User: What is the target, and where does the binder sit? These are the sequences.

Target: MNPMIWHKVAAISGMAALGLGTYGAHGFQPKDATYKQVWNTASLYHLVHTAALVGAPVTKHPHIFGGLLTAGILLFSGTCYTVAYLEDRKYAGTAPIGGFAFIAAWASLLL

Starting binder: DLELLLSPAGIVATIIVVGGTVSTIHARRNPDEDNPVVNFFVDIYLPIFDFAMQGQGDEELREIRRKRKARR

Structure prediction before any mutation:
């Protein structure tokens, strides 16, 4: 599998992060203002880990790092966006999977 | 790729993801159990999750951790 796939994934994710961040700043008007903060934090994690994903091809394990970052973006930030948009905490249960995927991604750089 | 999963990085990543996922599920299903392995993963995850969720996150895990600390 070509490790440069993670550049393409990062590009798509980066464009999504910018769009979702713009929506959070200008279009997202939750009834409970704390969910705007949740959305903004989700956007921060999305963008930071997208930037890290750009570097995946030069890591020792591009597919572990890239795959886990992508899973984390989808499951952690995606869950946070969903919870914020719906203002409904019942969807928060998938976030730990994404959070541990992020942790595992960063840990893989040590090995 | 099986060889990738058997590398040191693959093994550690699998333990973290599986261990963390199972631990958080187990904590929710068994809130009164004081399991050191489960507590380890919950104590790593919850501060990160609370920061991201701005207090709107998983109240069950937060309550479980709070009750555990109150027992000491």
């Amino acid at each position: 599998m070509n490790p440069m796939i993670w550049h393409k994934v990062a590009a798509i994710s980066g464009m999504a992060a910018l769009g979702l961040g713009t929506y959070g700043a200008h279009g997202f008007q939750p009834k409970d203002a704390t969910y705007k903060q949740v959305w903004n934090t989700a956007s921060l994690y999305h963008l930071v880990h997208t930037a890290a994903l750009v570097g995946a091809p030069v890591t020792k394990h591009p597919h572990i790092f890239g795959g886990l970052l992508t899973a984390g973006i989808l499951l952690f930030s995606g869950t946070c966006y969903t919870v914020a948009y719906l203002e409904d905490r019942k969807y928060a249960g998938t976030a730990p999977i994404g959070g541990f995927a992020f942790i595992a991604a960063w840990a893989s750089l040590l090995l | 790729d099986l060889e990738l999963l058997l590398s040191p990085a693959g093994i550690v990543a699998t333990i973290i993801v599986v261990g963390g996922t199972v631990s958080t599920i187990h904590a929710r299903r068994n809130p009164d159990e004081d399991n050191p392995v489960v507590n380890f993963f919950v104590d790593i995850y919850l501060p990160i999750f609370d920061f991201a969720m701005q207090g709107q996150g998983d109240e069950e895990l937060r309550e479980i951790r709070r009750k555990r600390k109150a027992r000491r």

Advisor: The target is a transmembrane protein 256 homolog from flowering plants (Mesangiospermae), possibly just one domain of it. Its site is largely helical and hydrophobic, running from H61 and I64, across F100, P96 and F76, to a more polar edge around T34 and R89. The design is a 72-residue minibinder, and all mutations are in it. Structures and outcomes alike come from prediction, with no binding measured.

User: Trial 1 is V17S+Q56V. What happens?

Advisor: V17 grazes target L68, F100, A101 and A104, while Q56 hydrogen-bonds to target T34 and Y35. Predicted affinity decreases relative to the start, and no reliable pose emerges. Serine may suit that greasy patch poorly, or branched valine may suit the binder's loop poorly.

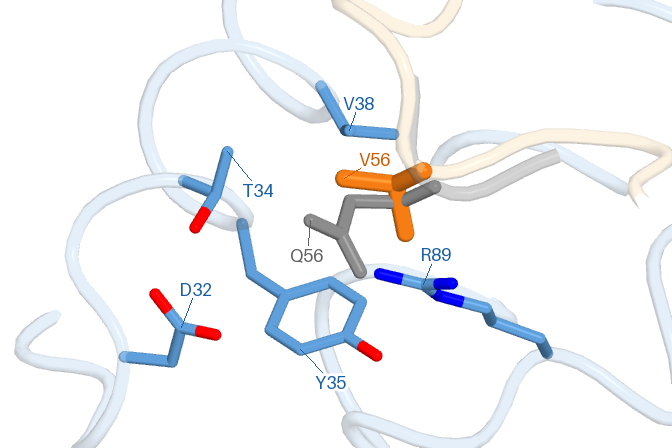
Q56V near target T34, Y35, V38 and R89, with the old side chain gray, the new one orange and target residues blue. Only one of the repeated predictions is pictured each time, with dashes for its possible hydrogen bonds; the text goes by what most predictions agree on, which may be fewer bonds.

User: What about trial 2, L4D+T21I?

Advisor: L4 rests on target I64, and T21 on target I97. The pair is expected to enhance affinity and becomes the best design so far. D4 keeps the I64 contact and hydrogen-bonds to target H61, while I21 stays against I97. Each plausibly matches its partner better, carboxylate with histidine and hydrocarbon with hydrocarbon.

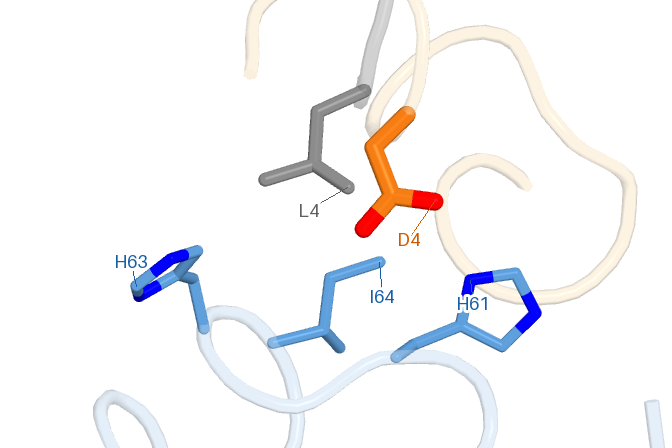
L4D beside target H61, H63 and I64.

User: Trial 3 makes Q54P alone.

Advisor: Q54, in the loop after helix 3, leans on target Q37. Predicted affinity increases, so the proline stays. It touches target T34, Q37 and V38, with a backbone hydrogen bond to target R89, and binder I44 and I48 gain contacts around target F100 and P96. Proline restricts the backbone, which may hold the loop in a shape that fits.

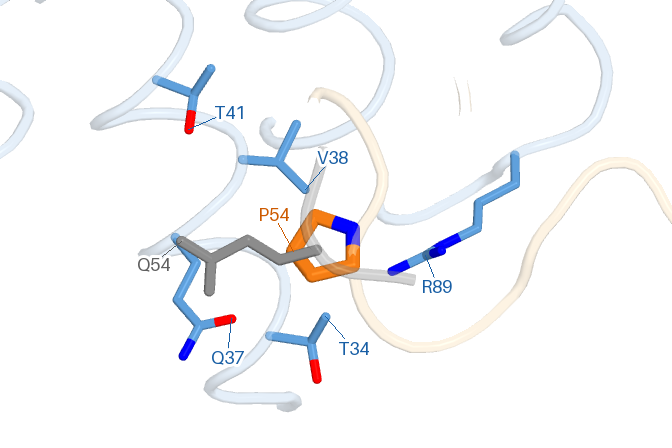
Q54P with target T34, Q37, V38, T41 and R89.

User: How does trial 4, D4E+F41V, compare?

Advisor: D4 hydrogen-bonds to target H61, and F41 in helix 3 lies against target F100. The pair is computed to be strongly unfavorable. E4 trades that bond for one to the backbone of target H63, and V41 hardly reaches F100. The longer acid or the missing aromatic ring could be responsible.

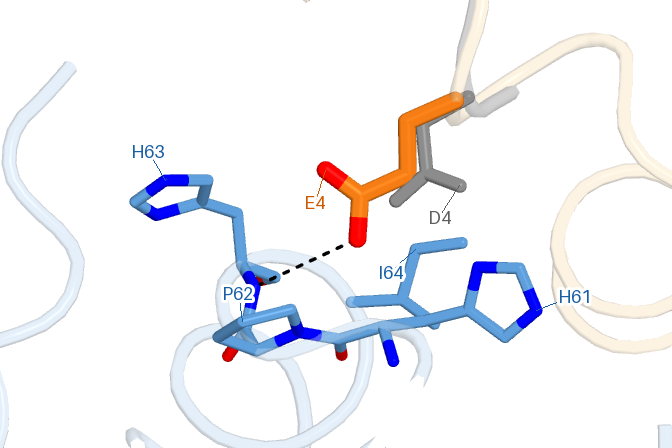
D4E near target H61, P62, H63 and I64.

User: And V18L+I25V+F49H in trial 5?

Advisor: V18 and I25 have no lasting target contact, while F49 covers target A92, G93 and P96. Predicted affinity is essentially unchanged, and the best design so far stands. L18 and V25 remain uninvolved, and H49 still meets A92 and P96, suggesting that a more polar ring can serve here.

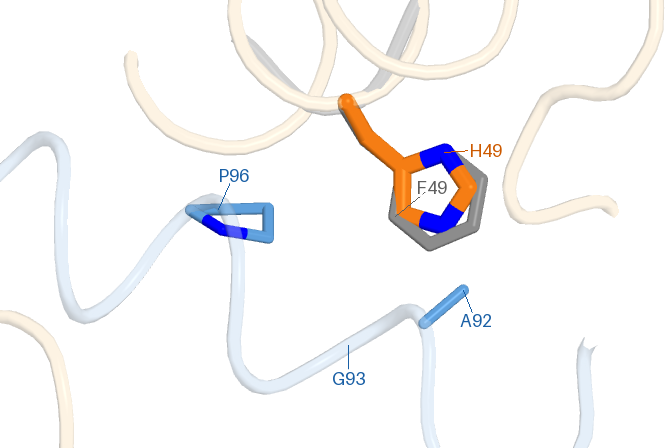
F49H against target A92, G93 and P96.

User: Trial 6 brings A9L+Q56K.

Advisor: A9 in helix 2 nestles against target H61, S108 and L111, and the backbone of Q56 hydrogen-bonds to target R89. These mutations are expected to reduce affinity sharply, with no dependable placement of the binder. Leucine may crowd the alanine's space, and lysine could be repelled by the arginine.

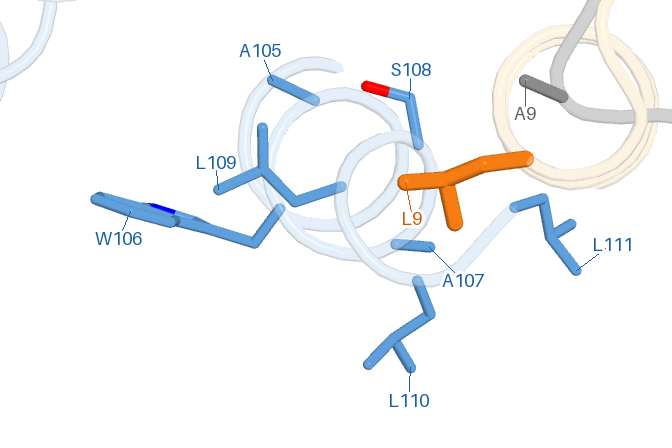
A9L, laid onto the earlier design's pose, near target A107, S108 and L111.

User: What does P8V+F49S do in trial 7?

Advisor: P8 only brushes target L111, while F49 sits on target A92, G93 and P96. Predicted affinity decreases greatly, and the pose is uncertain. Unlike histidine, serine leaves no ring to cover P96, though losing proline near the start of helix 2 may matter too.

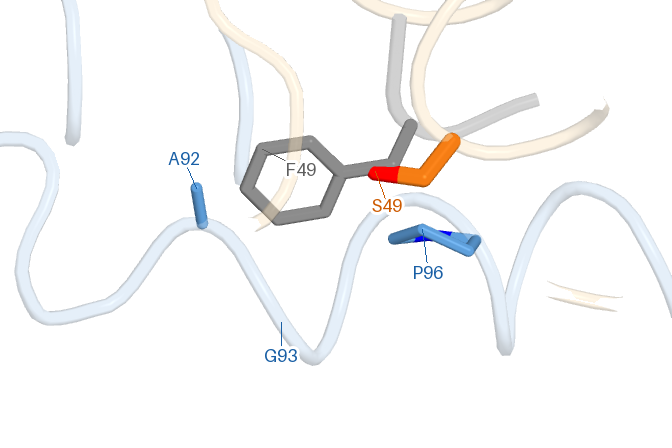
F49S with target A92, G93 and P96.

User: Trial 8 combines A13G+F49H+F51L.

Advisor: A13 skims target I64, L68 and A104, F49 covers the patch around target P96, and F51 touches target T41, Y45 and F76. The combination is computed to be favorable and is carried forward. H49 keeps A92 and P96, L51 keeps only target Y45, and G13 grazes A104. Binder V17 now reaches target A101, and binder I48 reaches F76. Smaller side chains may let the helices settle closer. F49H was in a neutral set earlier, which hints at the other two without separating them.

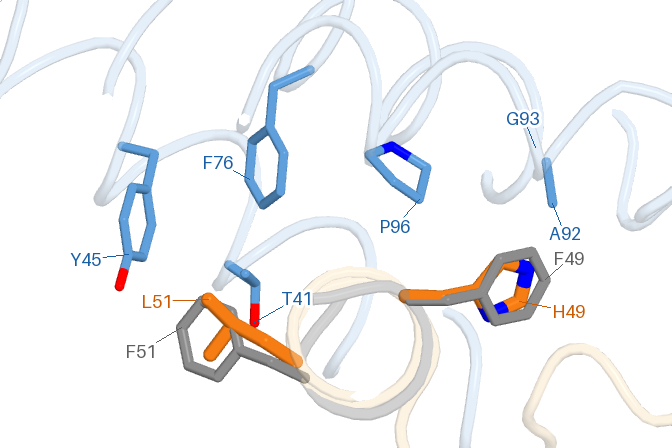
F49H and F51L with target T41, Y45, F76, A92 and P96.

User: What follows from D4L+L51F in trial 9?

Advisor: D4 hydrogen-bonds to target H61, and L51 touches target Y45. Restoring both starting residues is expected to reduce affinity greatly. L4 retains only target I64, while F51 regains target T41 and F76. Those extra contacts do not rescue the design, and the lost H61 bond is a plausible cost.

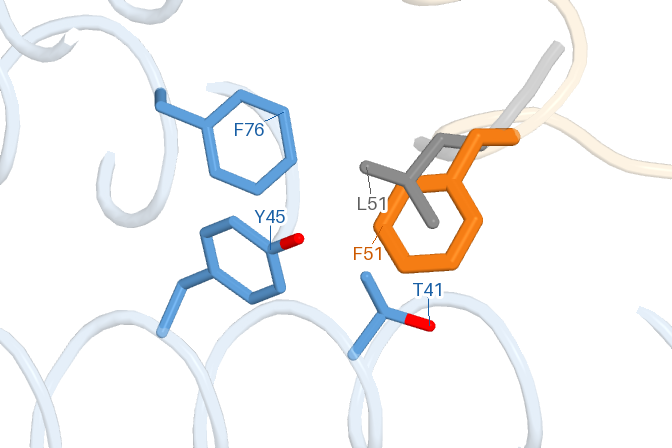
L51F among target T41, Y45 and F76.

User: Trial 10 is S7N+I44V.

Advisor: S7, just before helix 2, lightly touches target H61 and I64, and I44 presses on target F100. There is a large decrease in predicted affinity. N7 now lies against H61, and binder D4 loses its hold on that histidine, so asparagine may be displacing it. V44 still meets F100, though with one carbon fewer.

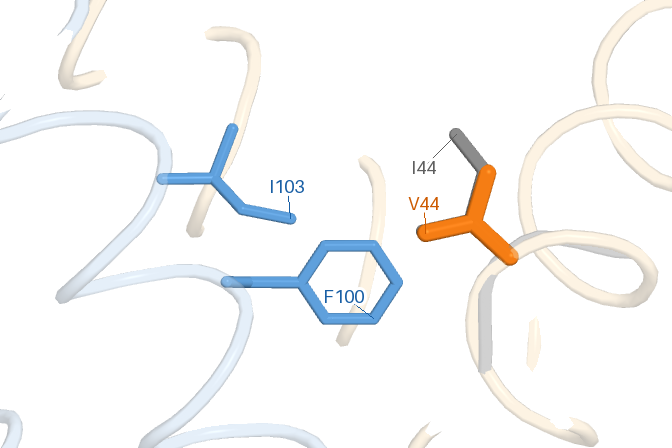
I44V beside target F100 and I103.

User: How about trial 11, D4N+S7I+G10S?

Advisor: D4 holds target H61, S7 grazes H61 and I64, and G10 grazes I64. The set is computed to be highly unfavorable, without a trustworthy pose. Removing the charge or adding bulk nearby might disturb the H61 contact.

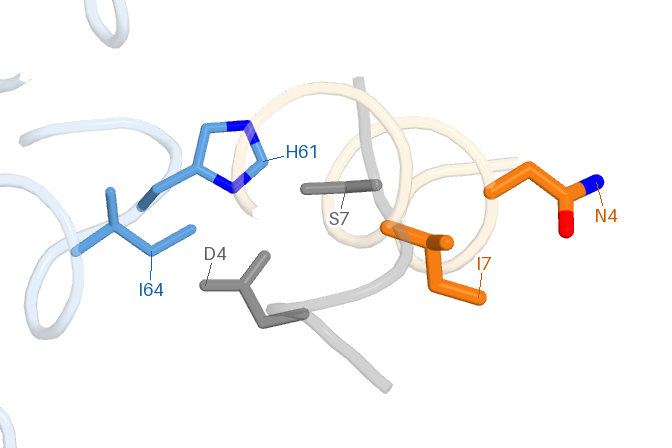
D4N and S7I, laid onto the earlier design's pose, near target H61 and I64.

User: And trial 12, A9V+I16E+V17A?

Advisor: All three lie in helix 2: A9 against target H61, S108 and L111, I16 against target F100, I103 and A104, and V17 against target A101. Predicted affinity decreases steeply, and the binder cannot be placed reliably. Burying glutamate in a hydrophobic patch is likely costly, and the size changes at 9 and 17 may add to that.

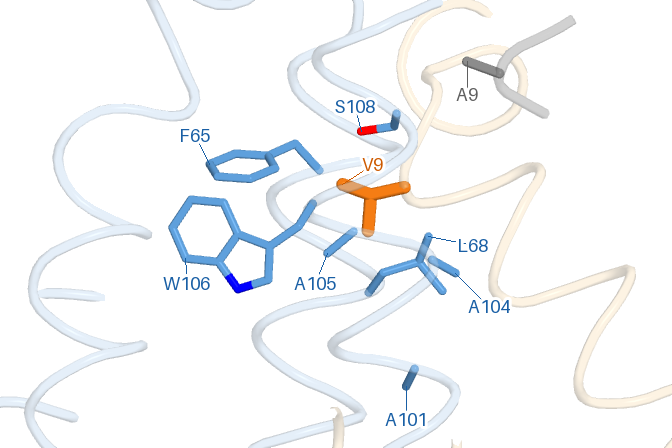
A9V, laid onto the earlier design's pose, near target A104, A105 and S108.

User: What is predicted for V17F+I48L, trial 13?

Advisor: V17 touches target A101, while I48 spans target F76, P96 and G99. The pair is expected to reduce affinity. F17 reaches target L68, L75, F100 and A101, but binder I16 loses F100 and L48 loses F76. The ring may gain its contacts at a neighbor's expense, or leucine may fit less well than isoleucine.

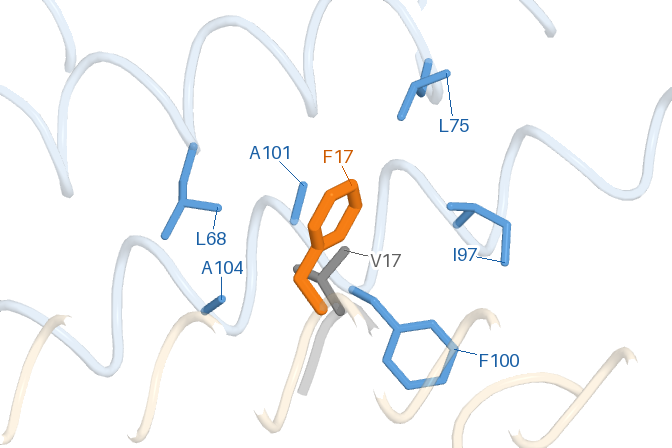
V17F among target L68, L75, F100 and A101.

User: Trial 14 pairs D4H+V17I.

Advisor: D4 bonds to target H61, and V17 rests on target A101. This is computed to be very unfavorable. I17 keeps A101, whereas H4 loses H61 and touches only target I64. That makes position 4 the likelier cause, though it is not isolated.

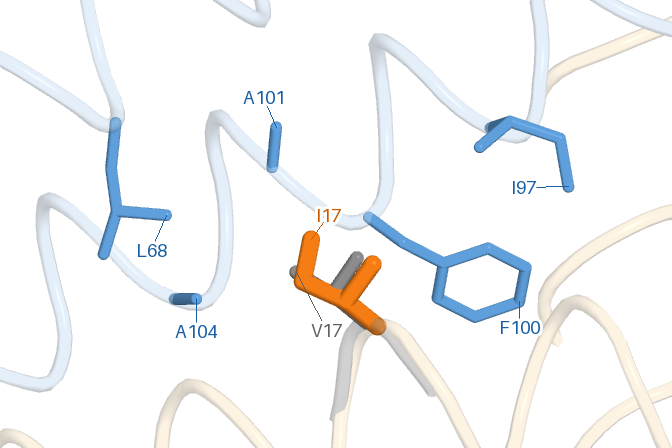
V17I near target L68, F100, A101 and A104.

User: What about P8N+V17L+I21S+F41L in trial 15?

Advisor: P8 brushes target L111, and V17, I21 and F41 contact target A101, I97 and F100, respectively. Predicted affinity decreases markedly, leaving no credible pose. Three hydrophobic contacts change together, so the fit may be spoiled in several places.

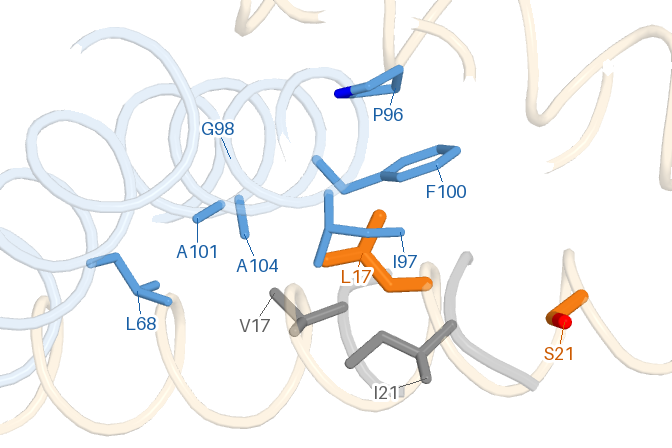
V17L and I21S, laid onto the earlier design's pose, near target I97, F100 and A101.

User: Trial 16 makes P8A+I44V.

Advisor: P8 hardly meets target L111, and I44 lies on target F100. A large reduction in affinity is expected, and the pose is unresolved. Each position has featured in earlier setbacks, always alongside other mutations. Proline may help start helix 2, and valine may cover F100 less fully.

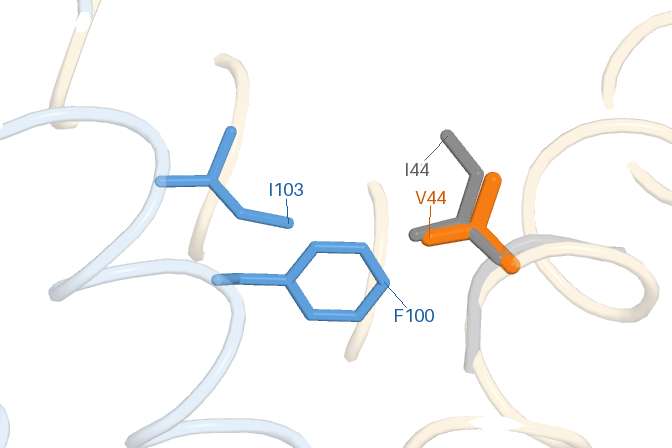
I44V with target F100 and I103.

User: How does trial 17, A9I+F41L+A52L+Q56M, fare?

Advisor: A9 sits by target H61, S108 and L111, F41 on target F100, and A52 on target F76, while Q56 hydrogen-bonds to target R89. The four are computed to be strongly unfavorable, with no convincing pose. Enlarging two alanines at the interface could push the helices off the target, but no single mutation can be blamed.

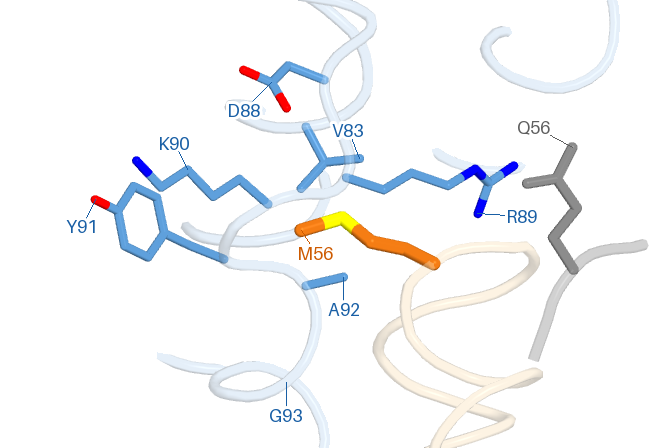
Q56M, laid onto the earlier design's pose, near target V83, R89 and A92.

User: Trial 18 is H26D+Q56L+D58E+R71K.

Advisor: Only Q56 has a steady contact, touching and hydrogen-bonding to target R89. Predicted affinity increases, and all four are kept. L56 lies against target T34 and Y35, with a backbone hydrogen bond to R89. E58 grazes R89, while D26 and K71 make no lasting contact. Binder Y45 also gains a hydrogen bond to the backbone of target G93. Leucine on the tyrosine ring is a plausible contributor, but the credit belongs to the set.

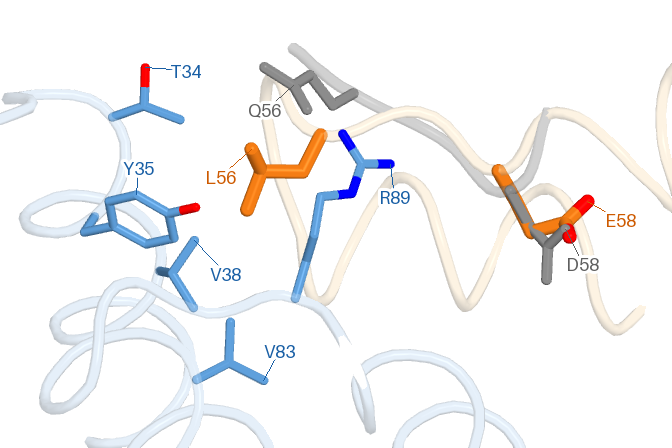
Q56L and D58E with target T34, Y35, V38 and R89.

User: And D4L+P54Q in trial 19?

Advisor: D4 bonds to target H61, and P54 touches target Q37 and V38. The pair is expected to reduce affinity substantially. L4 again keeps only target I64. Q54 hydrogen-bonds to target T41 but loses V38. That new bond apparently cannot offset giving up both the H61 bond and the proline's rigidity.

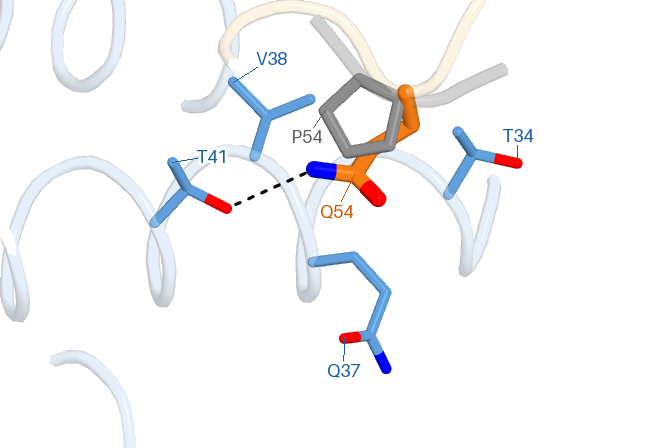
P54Q with target T34, Q37, V38 and T41.

User: Which design is best overall?

Advisor: The one from trial 18, carrying L4D+A13G+T21I+H26D+F49H+F51L+Q54P+Q56L+D58E+R71K. Its predicted affinity is far above that of the start, and its interface is modelled with confidence.

Final binder: DLEDLLSPAGIVGTIIVVGGIVSTIDARRNPDEDNPVVNFFVDIYLPIHDLAMPGLGEEELREIRRKRKAKR

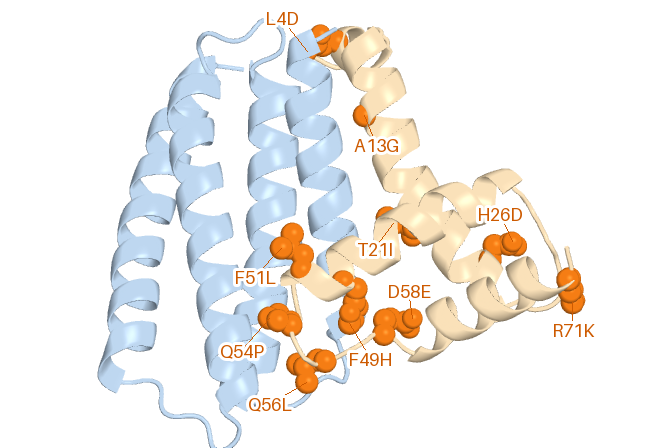
The whole final complex, with the target pale blue, the binder pale orange and side chains that differ from the start as orange spheres.

User: So what does this target want from a binder?

Advisor: The predictions favor a closely fitted hydrophobic face with polar anchors at its ends. Binder I16, V17, I21, F41, I44, Y45 and I48 cover the target from P96 to A104. Position 49 appears to need a ring, either phenylalanine or histidine, over target P96. Small residues at 9, 13 and 52 and leucine at 51 accompany the best predicted fit.

At one end, the predictions favor aspartate at 4, bonded to target H61. At the other, they favor proline at 54, the only mutation tested alone, with M53 against target C80 and V83, L56 on target Y35, and the loop's backbone bonded to target R89.

They disfavor designs that replace D4, P8 or V17, enlarge position 7 or 9, shrink F41 or I44, or put polar residues on the hydrophobic face at 16 or 21. Those cautions all rest on combined mutations, so they are patterns and not proven causes. Extra bulk is no safe route either, since phenylalanine at 17 or 51 touches more of the target in designs whose predicted affinity decreases.